# A minibinder for the HMA domain of rat copper-transporting ATPase 2

The target is an HMA domain of copper-transporting ATPase 2 from Rattus norvegicus: QKCFVQIKGMTCASCVSNIERSLQRHAGILSVLVALMSGKAEVKYDPEVIQSPRIAQLIEDLGFEAA

The starting binder has 94 residues: SLSPEEKAREFRRIRDFNVESLKDDLPLALPKVRPGDRRDFARRFRRLISLVAEGRIRDAERVFLEIRRKYPDVIGEEYAKELMNMFARLKALQ

Structure prediction before any mutation:
């Protein structure tokens, strides 16, 4: 129930906050931590509610590349 | 509001994530440092990582500000904002 996502395209501290807040609003997302320079994110989630490909898509919907 | 146990758990979660993130950040930052300064930069940055890992957040912040002052071309404004936010979050949970 934890995945690590590589995020490309983050250049500002507000990008980090935006991703964290936006993801946290979705059902099944338990916690989000994002590192600006490396582009890594740790997402804790409930796999009965949401899966990692959907989480990556949500990040891409915000305008970033996600893997 | 969080109980003391919840605060301690959240502190450890944020601390542990950021220790690993800082370890990843160092090799990404080193190419931006002049070759003759890389040993000093790495030593200071590893000290920063150690202090965060030990939970000595105010000391970590002081070391980071020294790195930022000495290497302003390496430590950009946005990265500094991110790390200052990290320090603030961790201090609030202590």
């Amino acid at each position: 129930q934890k995945c690590f996502v590589q995020i490309k395209g983050m250049t500002c501290a507000s990008c980090v906050s935006n991703i964290e807040r936006s993801l946290q609003r979705h059902a099944g997302i338990l916690s989000v931590l994002v590192a600006l320079m490396s582009g890594k994110a740790e997402v804790k989630y409930d796999p009965e509610v949401i899966q990692s490909p959907r989480i990556a898509q949500l990040i891409e919907d915000l305008g970033f590349e996600a893997a | 509001s969080l109980s003391p146990e919840e605060k301690a758990r959240e502190f450890r979660r944020i601390r542990d994530f950021n220790v690993e993130s800082l370890k990843d950040d160092l090799p990404l930052a080193l190419p931006k440092v002049r070759p003759g300064d890389r040993r000093d930069f790495a030593r200071r940055f590893r000290r920063l990582i150690s202090l965060v890992a030990e939970g000595r957040i105010r000391d970590a912040e002081r070391v980071f500000l020294e790195i930022r002052r000495k290497y302003p071309d390496v430590i950009g404004e946005e990265y500094a904002k991110e790390l200052m936010n990290m320090f603030a979050r961790l201090k609030a949970l202590q």

The site spans the target's strands, including L33, V34, A35, K40 and E42, the loop carrying L36, M37 and S38, and a helix bearing A13, V16 and E20. Binder helix 1 lies along the strands, binder helix 4 faces the target helix, and both reach the loop. All structures and outcomes here are computed predictions, and none has been measured in a lab.

## Helix 4 beside the target helix

The first design, E82->H, is expected to be a much stronger binder than the start. Both side chains rest against target V16 and L36, but histidine adds a hydrogen bond to the L36 backbone. That bond may help, as may removing a negative charge from beside hydrophobic residues. This design becomes the running best.

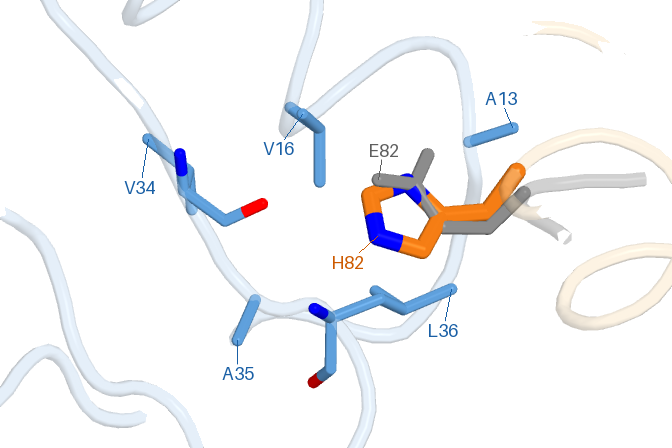
Binder E82->H near target V16 and L36, with the old side chain in gray, the new one in orange and target residues in blue. In every panel, a dashed line is a polar contact in that particular model; the discussion ignores those that don't recur across predictions.

## Around the target's M37 and C12 loops

D25->Y is predicted to be very harmful. Tyrosine touches target M37 as aspartate does, but binder L28 loses its contacts with target M37 and S38. The ring probably disturbs how this end of helix 1 sits against the loop.

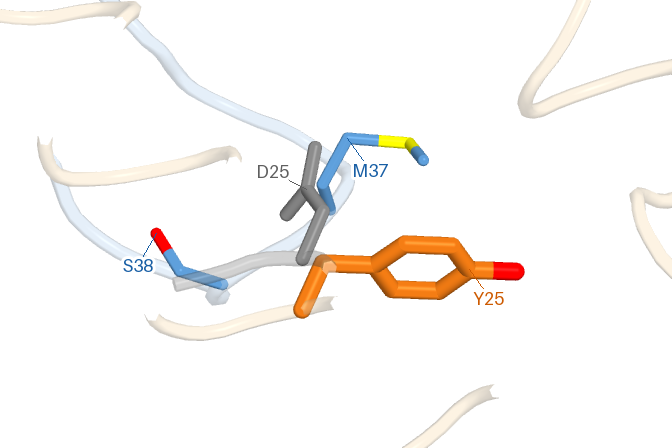
Binder D25->Y beside target M37 and S38.

With D24->E/L28->K, the design is expected to be a weaker binder. Glutamate preserves the salt bridge to target K40, while lysine keeps leucine's contact with target M37 but not S38. That makes position 28 the likelier cause, although the two changes are not tested separately.

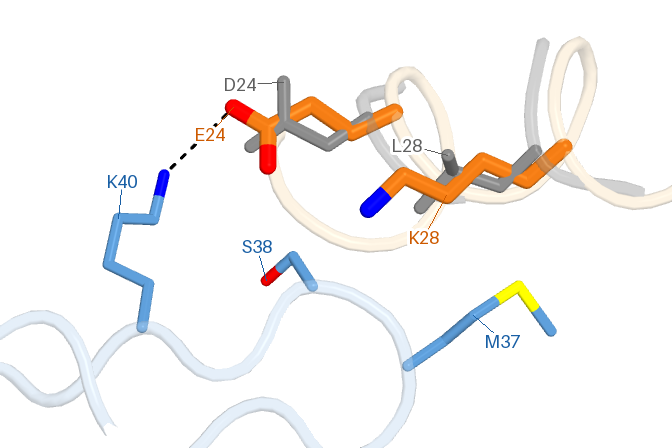
Binder D24->E/L28->K with target M37, S38 and K40.

L28->Y is expected to give a much weaker binder. Here too the contact with target M37 survives and the one with S38 goes. A broad, flat ring seems to fit the loop less well than leucine.

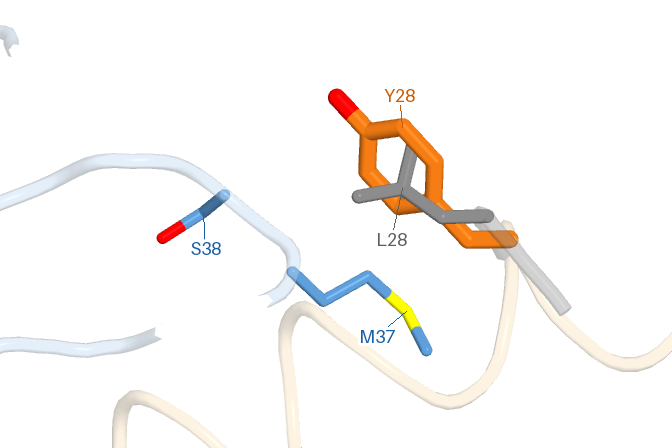
Binder L28->Y next to target M37 and S38.

On helix 4, E78->D is predicted to be harmful. Either acid touches target C12 and hydrogen-bonds to the backbone of target A13, so the contacts do not explain the loss. The shorter side chain may reach that backbone with poorer geometry.

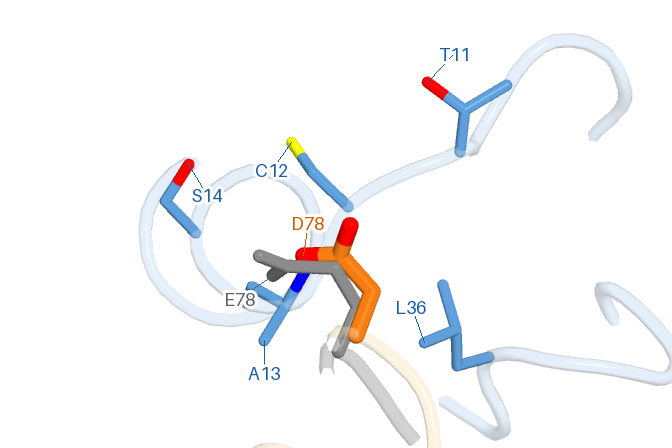
Binder E78->D near target T11, C12 and A13.

Back on helix 1, the D25->I design is expected to be a far weaker binder. Isoleucine still meets target M37, but binder L28 again comes away from target M37 and S38. With two different hydrophobic replacements doing the same thing, the small, polar aspartate appears to let its neighbour settle on the loop.

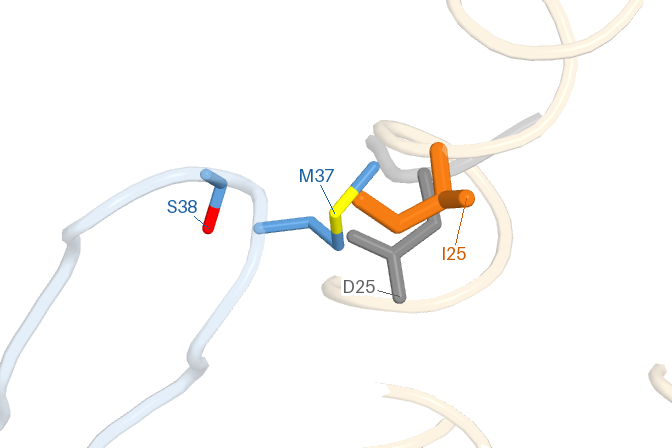
Binder D25->I alongside target M37 and S38.

## The strand face and the adjoining loop

F17->I is predicted to be highly harmful. Phenylalanine lies across target L33, V34, A35 and E42, whereas the isoleucine variant cannot be placed reliably on the target. A short, branched side chain presumably cannot cover the same stretch of sheet.

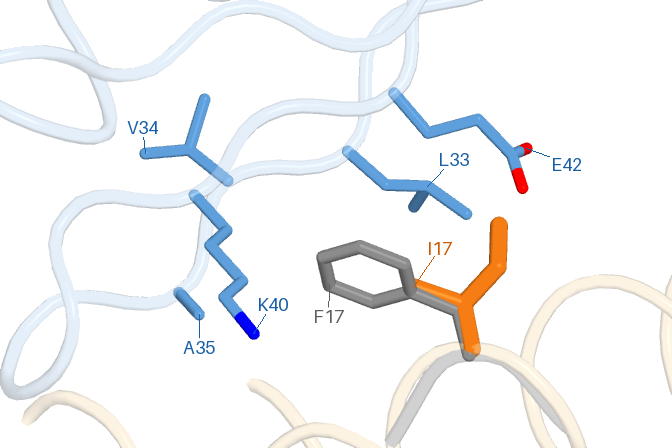
Binder F17->I, laid onto the earlier design's pose, with target L33, V34, A35 and E42.

The F17->L design is expected to be a much weaker binder. Its position on the target is also too uncertain to read contacts from. Leucine is comparably greasy, which suggests that the ring's size and shape matter beyond its hydrophobicity.

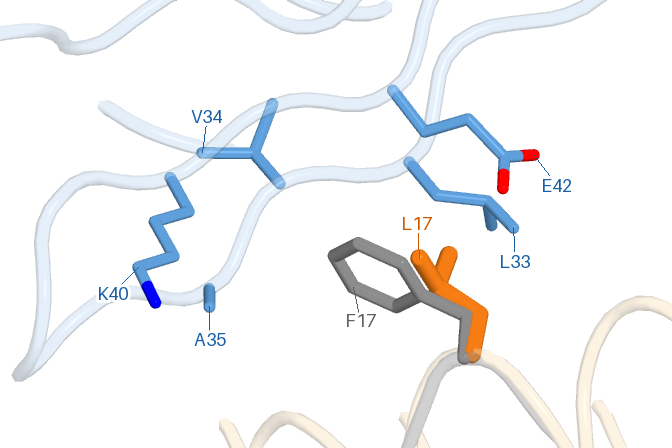
Binder F17->L, superimposed on the earlier design's pose, with target L33, V34, A35 and E42.

L28->V is predicted to be harmful. The shorter valine reaches target M37 but not S38. Lysine, tyrosine and valine all give up that same contact, so leucine's advantage may be that it spans both loop residues.

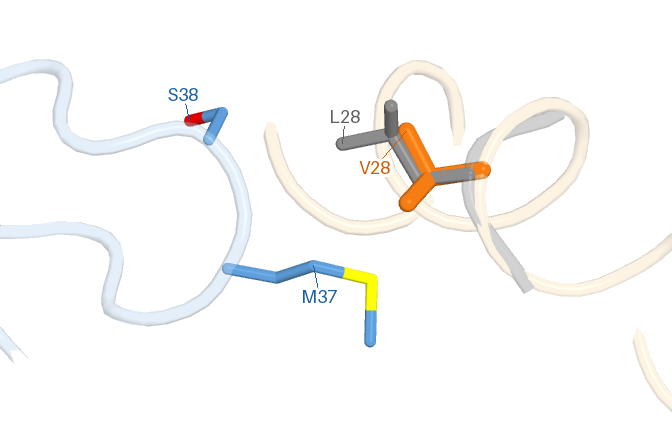
Binder L28->V facing target M37 and S38.

Y79->I is expected to make a far weaker binder. Tyrosine touches target M37, and isoleucine touches both M37 and L36, but binder H82 loses its hydrogen bond to the target L36 backbone. Removing the ring may shift helix 4 in a way that the added contact does not repay.

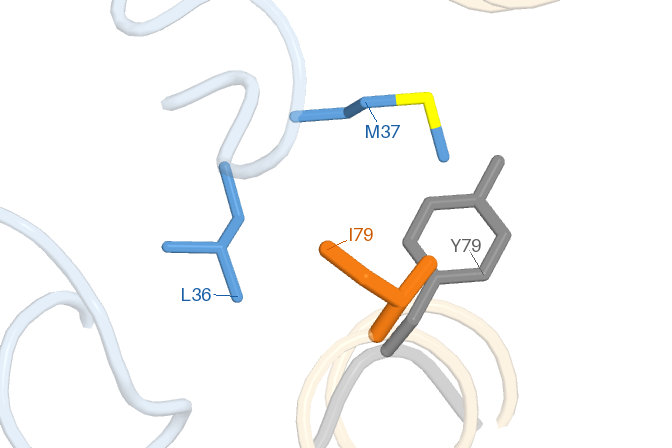
Binder Y79->I with target L36 and M37.

## Helix 1 along the sheet

R13->D is predicted to be helpful. Arginine hydrogen-bonds to target S31 and leans on target L33; aspartate trades these for a salt bridge with target K44. Replacing a positive charge near that lysine plausibly turns repulsion into attraction. The running best now carries D13 and H82.

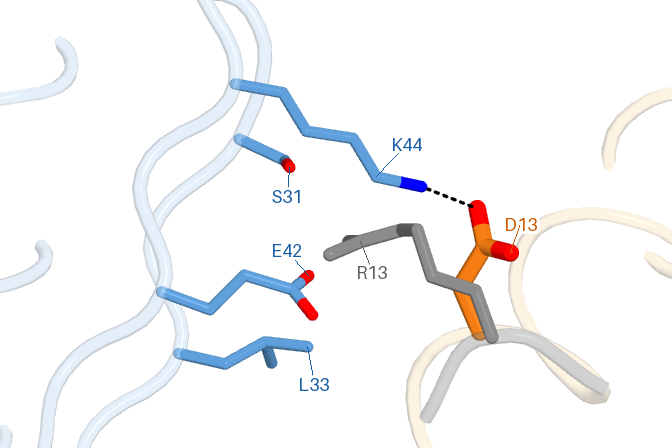
Binder R13->D among target S31, L33 and K44.

The next design, D13->Q/S21->E, is expected to be a stronger binder. Glutamine gives up the salt bridge but hydrogen-bonds to target S31 and K44, and lies against L33 and K44. At position 21, serine only grazes target A35, while glutamate rests against it. Either change could account for the gain. Binder H82 loses its bond to the target L36 backbone, so that bond seems dispensable here. Q13 and E21 join H82 in the running best.

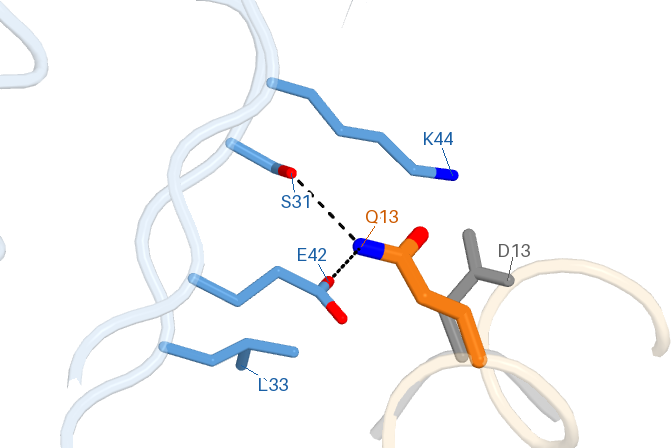
Binder D13->Q among target S31, L33 and K44.

P27->G is predicted to be very harmful. Neither residue makes lasting contact with the target, so contacts offer no explanation. Exchanging rigid proline for flexible glycine may loosen the backbone that presents binder D25 and L28.

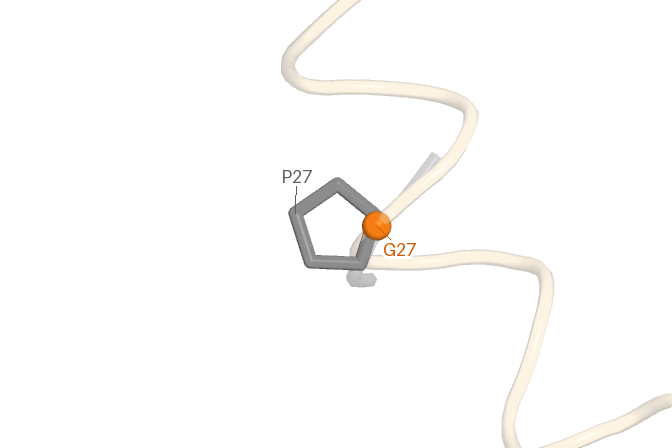
Binder P27->G, with no target residue close enough to be drawn.

With F17->Y, the design is expected to be a much weaker binder. Tyrosine keeps the contacts with target L33, V34, A35 and E42 and even adds hydrogen bonds to the backbone of target L33, A35 and K40. The contacts alone would suggest a gain; perhaps burying the hydroxyl costs more than those bonds return.

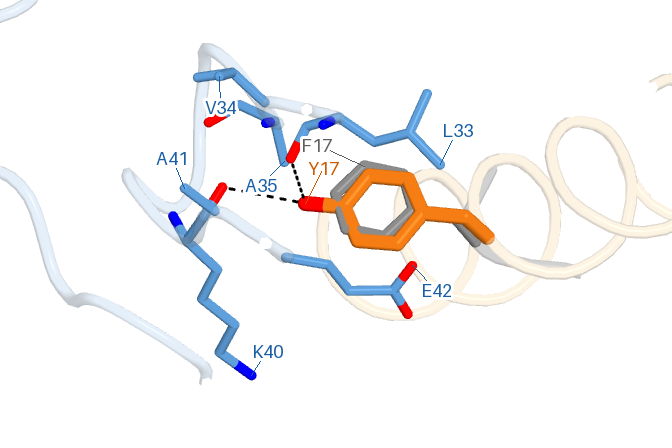
Binder F17->Y over target L33, V34, A35, K40 and E42.

## The margins of the interface

G76->E, in the loop before helix 4, is predicted to be harmless, with no clear benefit. Neither glycine nor glutamate engages the target steadily, and the loop apparently tolerates a side chain. The running best keeps G76.

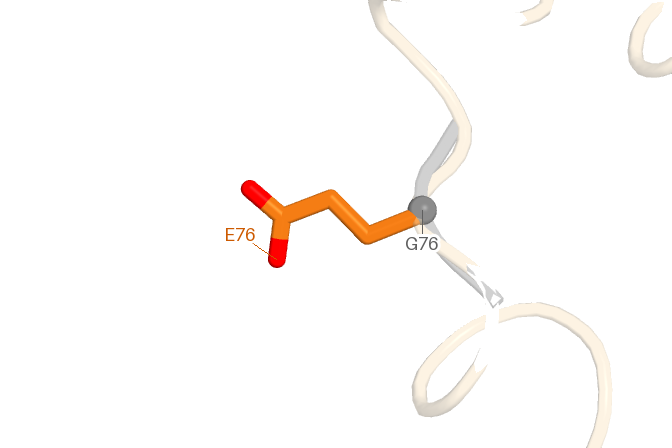
Binder G76->E, with no target residue near enough to show.

For E77->D, the predicted effect is neutral. The charge is conserved and neither acid has a persistent partner on the target, so length probably matters little here. E77 stays.

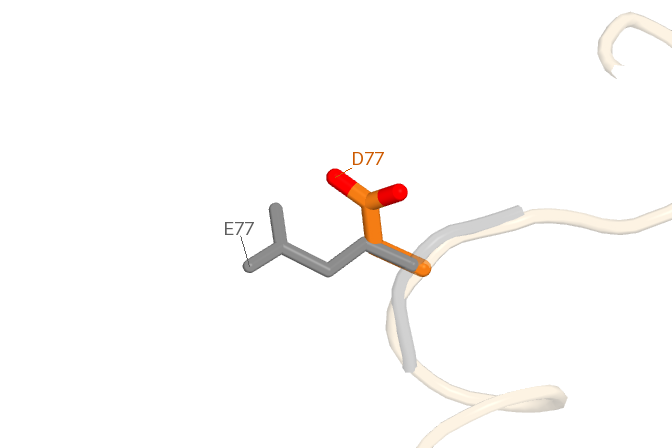
Binder E77->D, with no target residue within drawing range.

E10->M/P27->G is expected to give a far weaker binder. Neither position holds a contact with the target before or after. Elsewhere, binder E21 gains a hydrogen bond to target S38 and a salt bridge to target K40, binder H82 regains its bond to the target L36 backbone, and binder I14 leaves target L33. Since P27->G alone is predicted to be very harmful, it could explain the result, and the effect of M10 remains unknown.

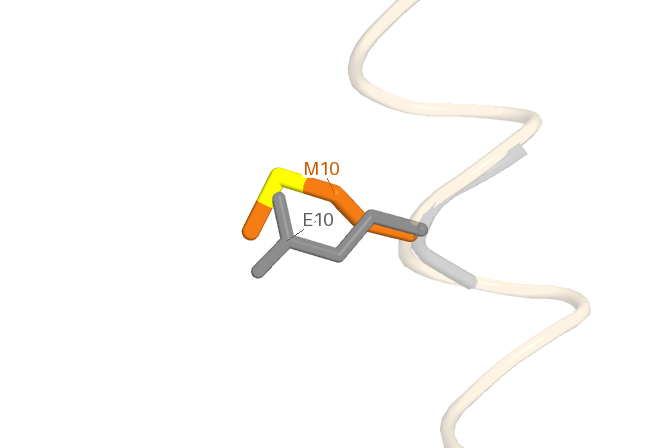
Binder E10->M, with no target residue close enough to appear.

## The middle of helix 1

F17->L, now made on the running best with Q13 and E21, is predicted to be strongly harmful. This time the contacts can be read: leucine retains only target L33, losing V34, A35 and E42. Binder Q13 loses its hydrogen bond to target S31 and its packing against K44, and binder I14 parts from target L33, while binder A29 picks up target M37. The ring thus seems to position much of helix 1.

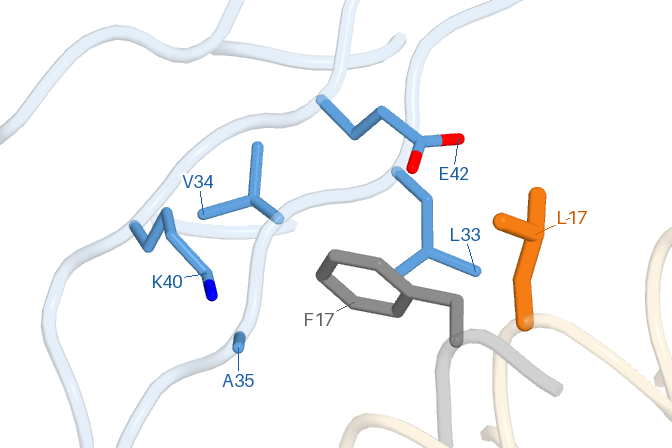
Binder F17->L over target L33, V34, A35 and E42.

The E21->D design is expected to be a much weaker binder. Aspartate keeps the contact with target A35 and adds a hydrogen bond to target S38, and binder H82 recovers its bond to the target L36 backbone. However, binder I14 loses target L33. The shorter acid may draw helix 1 into a poorer position, though the contacts do not clearly account for so large an effect.

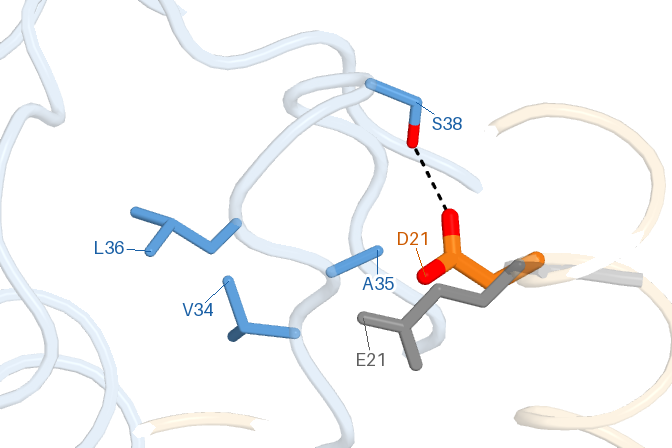
Binder E21->D near target A35 and S38.

## The interface as a whole

The best design overall comes from D13->Q/S21->E. It differs from the start by R13->Q/S21->E/E82->H and is expected to be a much stronger binder.

Its sequence is: SLSPEEKAREFRQIRDFNVEELKDDLPLALPKVRPGDRRDFARRFRRLISLVAEGRIRDAERVFLEIRRKYPDVIGEEYAKHLMNMFARLKALQ

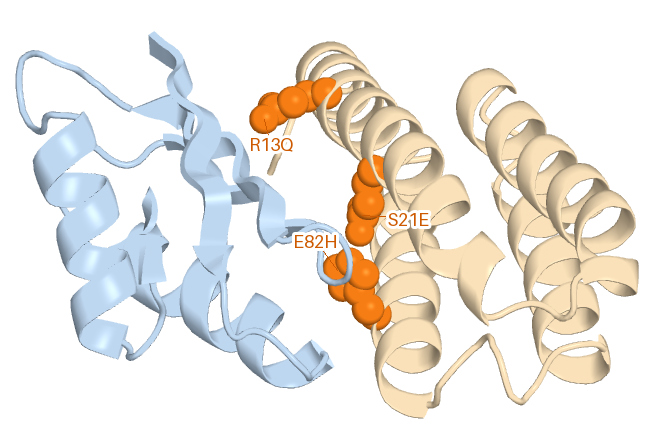
The final complex, with the target in pale blue, the binder in pale orange and the side chains changed by R13->Q/S21->E/E82->H as orange spheres.

Along the target's sheet, the predictions favor phenylalanine at binder position 17, covering target L33 to A35, with binder I14 alongside. Near target K44 they favor an acid or a neutral hydrogen-bonding side chain at position 13 over arginine, with Q13 and E21 the best pairing tried. At the target's M37 loop they favor a small, polar D25, a leucine at 28 that also reaches target S38, and the aromatic Y79. Toward the target helix they favor the full length of glutamate at 78 and histidine over glutamate at 82. Binder D24 and R89 keep salt bridges to target K40 and E20, though neither is tested alone.

The predictions argue against aliphatic or hydroxyl-bearing replacements for binder F17, bulky hydrophobic residues at 25, shorter acids at 21 and 78, and glycine in place of P27, while the changes tried at 76 and 77 are tolerated. Overall they favor preserving the fit against the sheet and loop, since several designs gain hydrogen bonds and are still expected to be much weaker binders.